# Designing a minibinder against nucleoside 2-deoxyribosyltransferase

The target is a bacterial nucleoside 2-deoxyribosyltransferase: MAVKVFLAGIMQGSRREPSLYNQDYRQKIKQILAEIKSIEIYCPYEKHPRSLSYDQAKLKKVFLDHLRQAAEADVLIAYLPEASMGTALEIWEASRAGRIILTISPLAENWVIKALATHNFVTLEEFADFVLQGKFESLLRVYLNSGEK

The starting binder is: MSFEEILKELRKIYNDENLEELMKELKKVHKKIKKAKKKKKKKKKDDEEEIDKLEKEFRNLVKQIAAQLIANNPDGDSEYLEEIFEKLLKQV

Computed backbone of the complex, before any changes:
């Protein structure tokens, strides 16, 4: 069985206009994880690249559905170069469900991260090293051996 | 290896305040599981749902402890940790 990964991260952040922070980090994280066969990644941006054009009803439905999916995933990985209210809500829902929460953020002193992240990597390079060292696969083996299905 | 001996081994590898709190919670849940299993032996099966919930909680805490220990292990060698966590999961 595949371990479900929810790929969270900044989208609007603190922007005042209807625009997005650059989303290239999502492809970079997928590349870091590319050789790991035991995972299935859900990426909200990949699924909804035109979310800025959604009407209110669709926006609400998709937003709330992503909160539900964050709680249902096995591992949430969140890229947070700056604060993001939407990502914080996804982290909260995953935390309530007892999920593994891995954050990638220079904001190591942020209370959402300190209180709710299982582990914080200060940079994307630290996360890449964690994966390269086989540590992520070791965690996945502990997860799969738990017999939680 | 006993449950307490396993926790002692984990502390030797790495420990901090967050891990100590997680281990305290794991002890609480482990104790509740043992009590609930004792009651099931002497009572009705309607305690079965409580045991399932507690065992899920136990496994979630083990995974959180594992994530933190594996991430903070200075050697990068996780094989020994995986063996210890397998033993810990078998405590329920």
């Amino acid at each position: 069985m595949a371990v479900k990964v929810f790929l969270a991260g900044i989208m609007q952040g603190s922007r005042r206009e209807p625009s997005l922070y650059n989303q290239d980090y999502r492809q970079k994280i997928k590349q870091i994880l590319a050789e790991i066969k035991s995972i299935e990644i859900y990426c909200p941006y990949e699924k909804h690249p035109r979310s800025l054009s959604y009407d209110q009803a669709k926006l609400k439905k998709v937003f709330l559905d992503h909160l539900r999916q964050a709680a249902e995933a096995d591992v949430l990985i969140a890229y947070l170069p700056e604060a993001s209210m939407g990502t914080a809500l996804e982290i909260w829902e995953a935390s309530r469900a007892g999920r593994i929460i891995l954050t990638i953020s220079p904001l190591a002193e942020n209370w959402v991260i300190k209180a709710l992240a299982t582990h914080n990597f200060v940079t994307l390079e630290e996360f890449a090293d964690f994966v390269l060292q086989g540590k992520f696969e070791s965690l996945l083996r502990v997860y799969l051996n738990s017999g939680e299905k | 290896m006993s449950f307490e001996e396993i926790l002692k081994e984990l502390r030797k590898i790495y420990n901090d305040e967050n891990l100590e709190e997680l281990m305290k919670e794991l002890k609480k849940v482990h104790k509740k599981i043992k009590k609930a299993k004792k009651k099931k032996k002497k009572k009705k099966k309607d305690d079965e749902e409580e045991i399932d919930k507690l065992e899920k909680e136990f496994r979630n805490l083990v995974k959180q402890i594992a994530a933190q220990l594996i991430a903070n292990n200075p050697d990068g060698d996780s094989e020994y940790l995986e063996e210890i966590f397998e033993k810990l999961l078998k405590q329920v």

All structures and effects on binding described here come from computational prediction, not from experiments.

## Helix 3 and the neighbouring helix 4

What do Lys63His and Ile84Met do to the binder? The design ranks far higher and becomes the parent sequence. His63, on helix 3, keeps the lysine's packing against target Ile100 and Tyr143 and adds a hydrogen bond to Ser146. Position 84, on helix 4, has no lasting target contact as either residue. A ring that both packs and hydrogen-bonds is the likelier source of the gain, though nearby contacts also rearrange and neither substitution is tested alone.

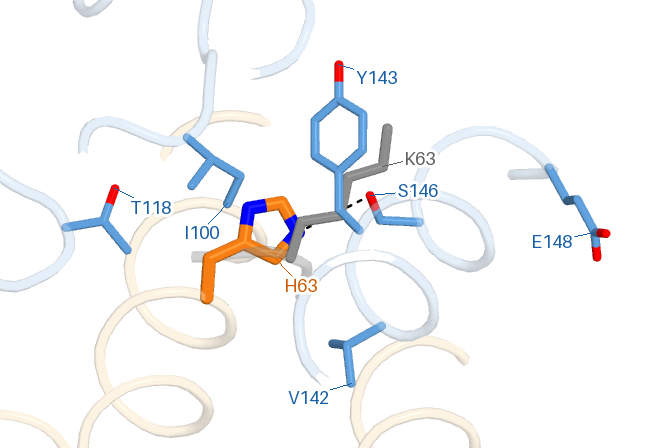
Lys63His near target Ile100, Tyr143 and Ser146, with the old side chain gray, the new one orange and target residues blue. Dashes in these pictures mark polar contacts in a single prediction; the text counts only contacts that most of the models share.

How do Gln64Met and Ala71Tyr fare on helix 3? They are predicted to be neutral, so the parent stays. Met64 rests on target Thr118 as glutamine does. Tyr71 retains the alanine's contacts with target Phe130 and Lys135 and also reaches His119 and Phe121, yet this broader aromatic packing brings no evident gain.

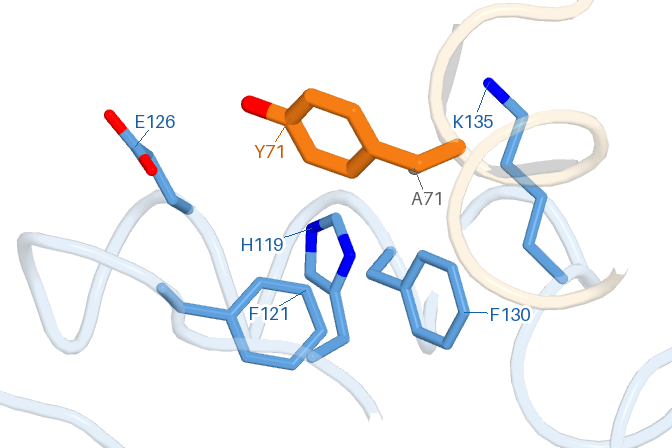
Ala71Tyr with target His119, Phe121, Phe130 and Lys135.

What about Asn73Ala with Leu89Phe? The design ranks about level with the parent and is set aside. In the loop after helix 3, Ala73 loses the backbone hydrogen bond to target Lys135. On helix 4, Phe89 stays against target Ser146 and trades Asn145 for Val142.

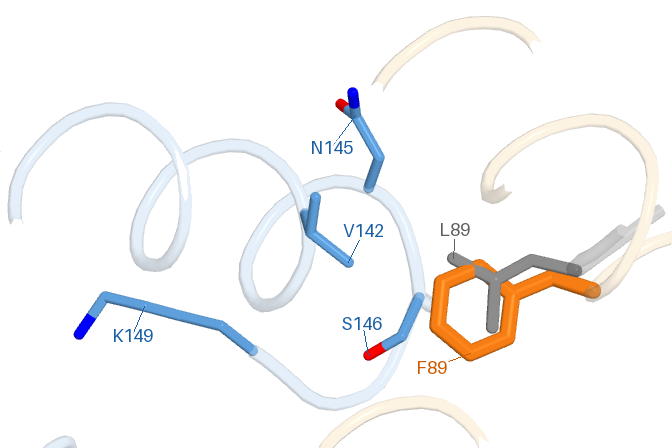
Leu89Phe with target Val142, Asn145 and Ser146.

Do Ile70Met and Lys90Arg change the ranking? Not appreciably, and neither is kept. Met70, on helix 3, reproduces the isoleucine's packing on target Phe130, Lys135, Ser138 and Leu139, suggesting that one aliphatic side chain can stand in for another here. Neither residue at position 90 engages the target steadily.

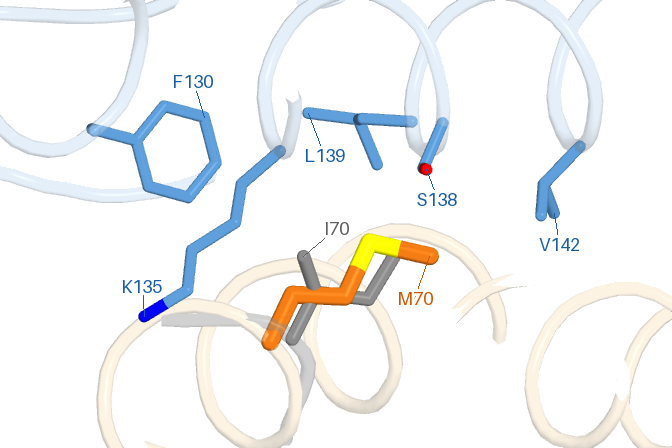
Ile70Met with target Phe130, Lys135, Ser138 and Leu139.

What follows from Phe85Trp and Leu89Met on helix 4? Affinity is expected to stay much the same, and the parent is retained. Trp85 covers target Val142 as phenylalanine does, while Met89 keeps Ser146 but leaves Asn145. Binder Glu82 also loses its hydrogen bond to target Ser138, at no apparent net cost.

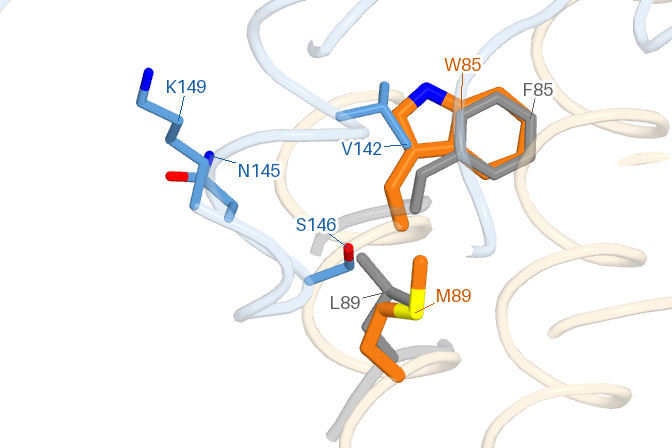
Phe85Trp and Leu89Met with target Val142, Asn145 and Ser146.

## Position 70 and the target's helical face

Where do Gln64Asn and Ile70Phe leave the design? It performs like the parent in silico and is not carried forward. Asn64 adds hydrogen bonds to target Thr118 and the Gly98 backbone. Phe70 reaches target Val142 but gives up Phe130 and a backbone hydrogen bond to Lys135, so gains and losses may cancel.

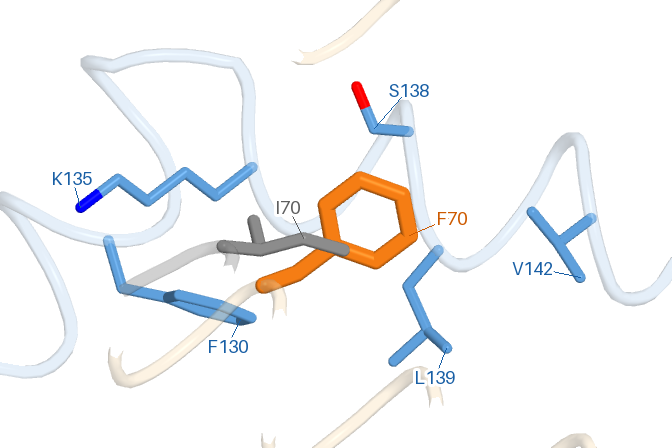
Ile70Phe with target Phe130, Lys135, Ser138, Leu139 and Val142.

And if Ile70Phe is paired with Ser78Leu? This design ranks higher and becomes the parent sequence. Phe70 lies on target Ser138, Leu139 and Val142. On helix 4, Leu78 exchanges the serine's hydrogen bond to target Ser138 for packing on Gly134 and Lys135, whose side chain has a long nonpolar stem. Since Phe70 brings no gain alongside Asn64, the benefit plausibly comes from Leu78 or from the pair covering adjacent patches.

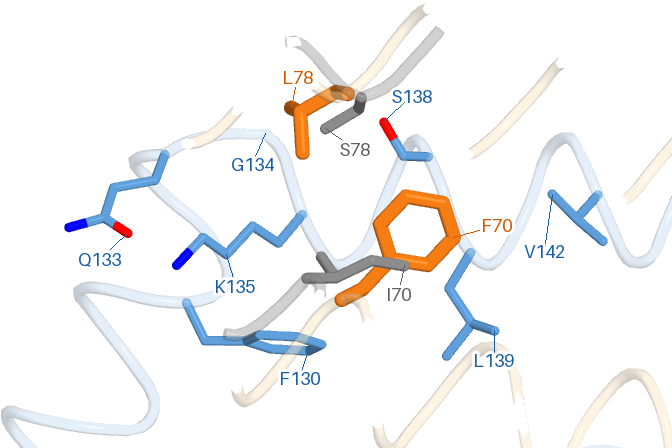
Ile70Phe and Ser78Leu with target Gly134, Lys135, Ser138, Leu139 and Val142.

What happens with two tryptophans, Phe70Trp and Glu82Trp? The design ranks far lower and is dropped. Trp70 keeps the phenylalanine's contacts and adds target Lys135. Trp82 merely leans on target Arg141, forfeiting the glutamate's salt bridge to it, hydrogen bond to Ser138 and packing on Val142. Binder Glu79 picks up a salt bridge to Arg141, but apparently cannot compensate. Losing Glu82 is a likely cause, although the bulk of Trp70 may contribute.

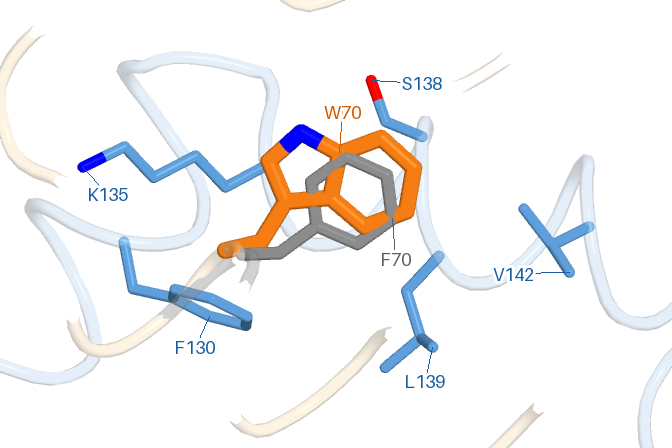
Phe70Trp with target Lys135, Ser138, Leu139 and Val142.

How does Leu89Phe behave beside Asn15Ser? The pair is predicted to be neutral, leaving the parent in place. Loop position 15 makes no stable target contact either way. Phe89 again adds target Val142 to its packing on Ser146, so extra size here seems tolerated but unrewarded.

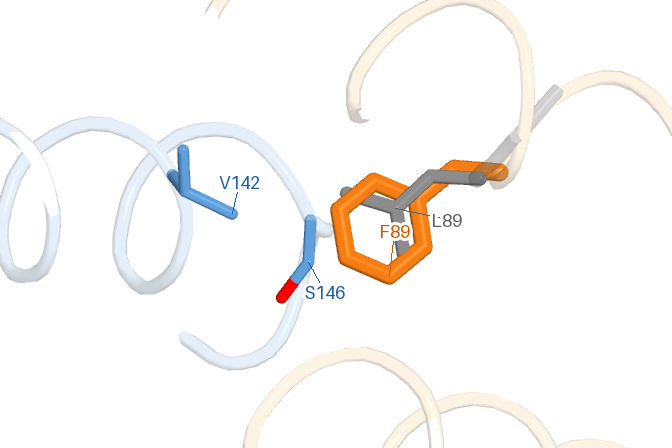
Leu89Phe with target Val142 and Ser146.

## The middle of helix 3 and the face of helix 4

What is the effect of Ala67Glu and Gln68Pro? They are predicted to be deleterious and are discarded. Ala67 packs only on target Leu139, whereas Glu67 also reaches Leu102, Thr118, His119 and Phe130, hydrogen-bonding to His119. This puts a charge in largely nonpolar surroundings, which may be costly. Pro68 loses the glutamine's hydrogen bond to the target's Thr118 backbone, and proline can also distort a helix.

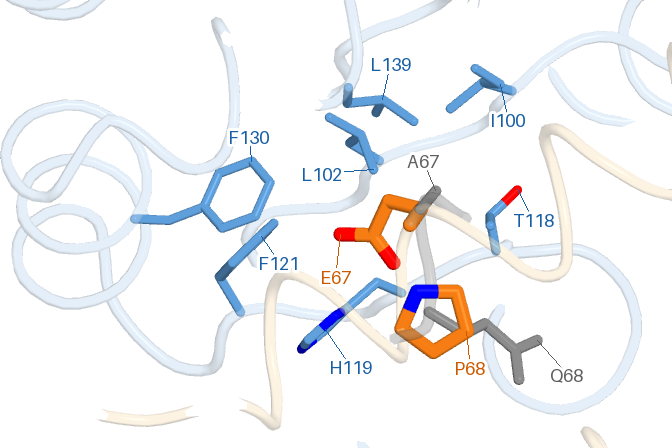
Ala67Glu and Gln68Pro with target Leu102, Thr118, His119, Phe130 and Leu139.

How do Arg59Glu and Ala67Met compare with the parent? They underperform by a wide margin in silico and are not kept. Arg59, on helix 3, packs on target Ser146 and forms a salt bridge with Glu148; Glu59 does neither and may be repelled by that acid. Met67 extends to target Ile100 and Tyr143, but binder Ala71 loses target Phe130, perhaps because the larger side chain props the helix away.

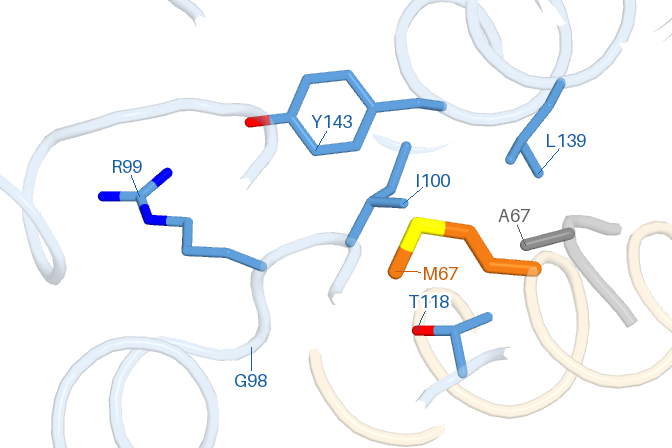
Ala67Met with target Ile100, Leu139 and Tyr143.

What do Phe85Gln and Glu86Asp do on helix 4? They are expected to reduce affinity, so the parent stands. Gln85 replaces aromatic packing on target Val142 with a hydrogen bond to its backbone, and the shorter Asp86 loses the hydrogen bond to Asn145. The binder shifts, and its Arg59 lets go of the target. A polar side chain is probably a poor cover for the valine.

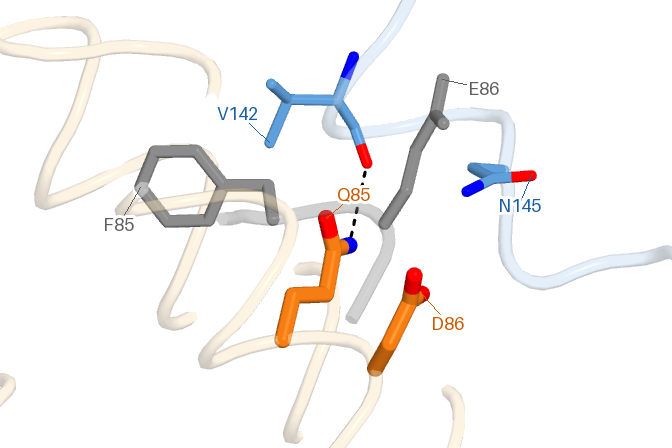
Phe85Gln and Glu86Asp with target Val142 and Asn145.

Where does a design with His63Glu and Phe85Tyr rank? It falls far lower and is dropped. Tyr85 still packs on target Val142, and Glu63 preserves most of the histidine's contacts, including the hydrogen bond to Ser146. However, it loses contact with target Glu148, and binder Arg59 loses its salt bridge to that residue. Charge repulsion is a reasonable inference, though the tyrosine's hydroxyl cannot be ruled out.

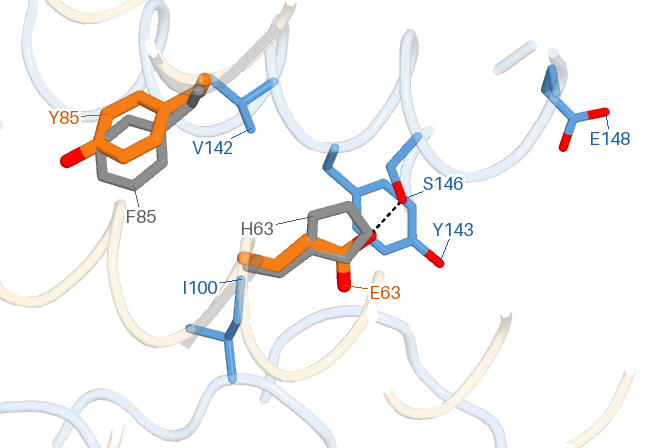
His63Glu and Phe85Tyr with target Ile100, Val142, Tyr143, Ser146 and Glu148.

## The connecting loop and the length of helix 3

What comes of combining Asn73Ala with Asp75Pro? The design outperforms the parent in silico and replaces it. Ala73 keeps the hydrogen bond to target Lys135, which uses the binder's backbone. Asp75 has no steady partner, but Pro75 packs on target Gln133, and binder Phe70 gains Phe130 and a backbone hydrogen bond to Lys135. Proline often suits the start of a helix and may steady helix 4 here. Ala73 brings no gain in its earlier pairing, which points toward Pro75 without isolating it.

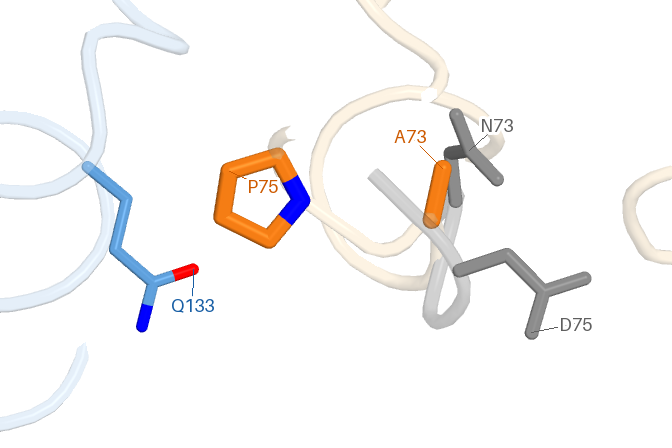
Asn73Ala and Asp75Pro with target Gln133.

How do Arg59Asn and Phe70His fare? The design ranks lower and is set aside. Asn59 only grazes target Ser146, on which the arginine packs. His70 hydrogen-bonds to target Ser138 but withdraws from Phe130, Lys135 and Val142. The smaller, more polar ring appears less suited to this hydrophobic patch, though either substitution could be responsible.

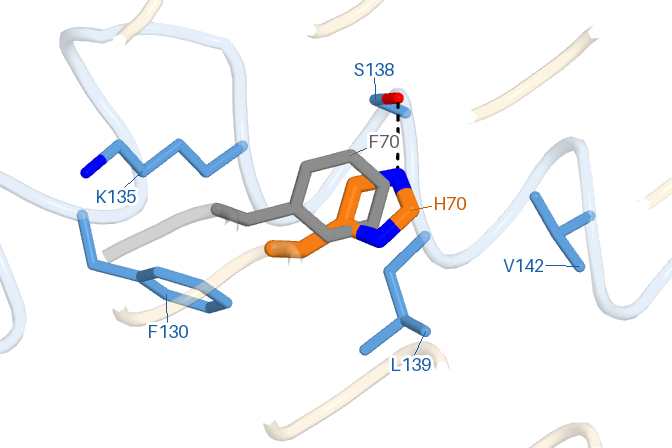
Phe70His with target Phe130, Lys135, Ser138, Leu139 and Val142.

Do Asn18Lys and Gln68Ile make a difference? They are predicted to be neutral, and the parent remains. Lys18, on helix 2, gains a hydrogen bond to the target's Ala117 backbone. Ile68 packs on target Thr118, where the glutamine now just brushes His119. Binder Phe70 meanwhile loses target Phe130 and its hydrogen bond to Lys135, possibly offsetting these additions.

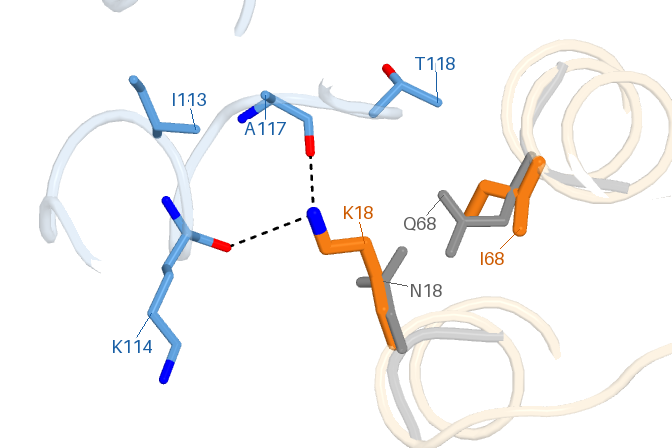
Asn18Lys and Gln68Ile with target Ala117 and Thr118, the old binder overlaid on the new pose.

What about Ala66Met with Ala67His? They are expected to reduce affinity sharply and are discarded. Met66 packs on target Leu139, Val142 and Tyr143, reaching well beyond the alanine. His67 adds target Leu102, Thr118 and a hydrogen bond to Tyr143. Yet binder Arg59 and His63 lose, respectively, their packing and hydrogen bond with target Ser146. The added bulk may keep helix 3 from seating properly.

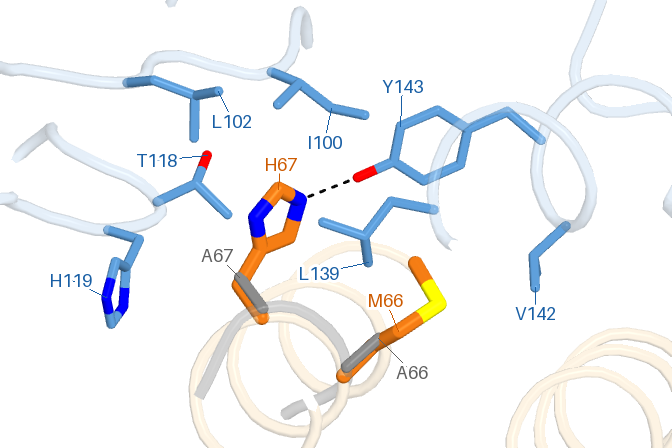
Ala66Met and Ala67His with target Leu102, Thr118, His119, Leu139, Val142 and Tyr143.

What do Gln68Glu and Ala73Ser change? The ranking holds about steady, and neither is adopted. Glu68 only skims target His119, like the glutamine. Ser73 keeps the backbone hydrogen bond to target Lys135, consistent with the side chain mattering little there.

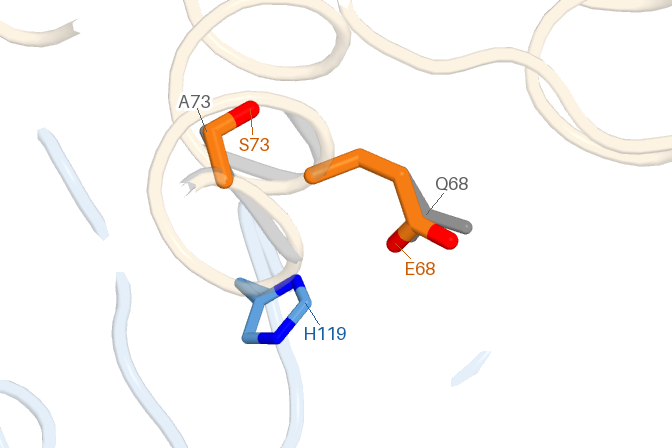
Gln68Glu and Ala73Ser with target His119.

## The resulting interface

The best design carries Lys63His, Ile70Phe, Asn73Ala, Asp75Pro, Ser78Leu and Ile84Met. It ranks far higher than the starting binder, and its interface is predicted with confidence.

Its sequence is: MSFEEILKELRKIYNDENLEELMKELKKVHKKIKKAKKKKKKKKKDDEEEIDKLEKEFRNLVHQIAAQLFANAPPGDLEYLEEMFEKLLKQV

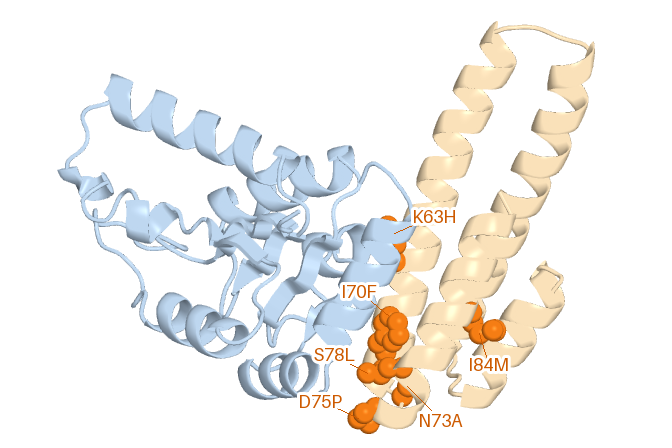
The final complex, with the target pale blue, the binder pale orange and side chains that differ from the start as orange spheres.

What does this target want from a binder? Since substitutions always come in pairs, single-position preferences are inferences. On helix 3, the predictions favor arginine at 59 against target Ser146, and histidine at 63 to pack on Ile100 and Tyr143 while hydrogen-bonding to Ser146. They favor a small alanine at 67 and a hydrophobic residue at 70, here phenylalanine, over target Phe130, Leu139 and Val142. The binder's backbone around 70 to 73 holds target Lys135.

On helix 4, they favor proline at 75 beside target Gln133, leucine at 78 on Gly134 and Lys135, glutamate at 82 for Ser138 and Arg141, and a nonpolar aromatic ring at 85 over Val142. Binder positions 64, 71, 73 and 89 tolerate some variety.

The predictions disfavor acids at 59 and 63 near target Glu148, larger side chains at 66 and 67, proline at 68, polar replacements at 70 and 85, and tryptophans at 70 and 82 together. Added contacts alone do not raise predicted affinity, especially when they displace existing ones.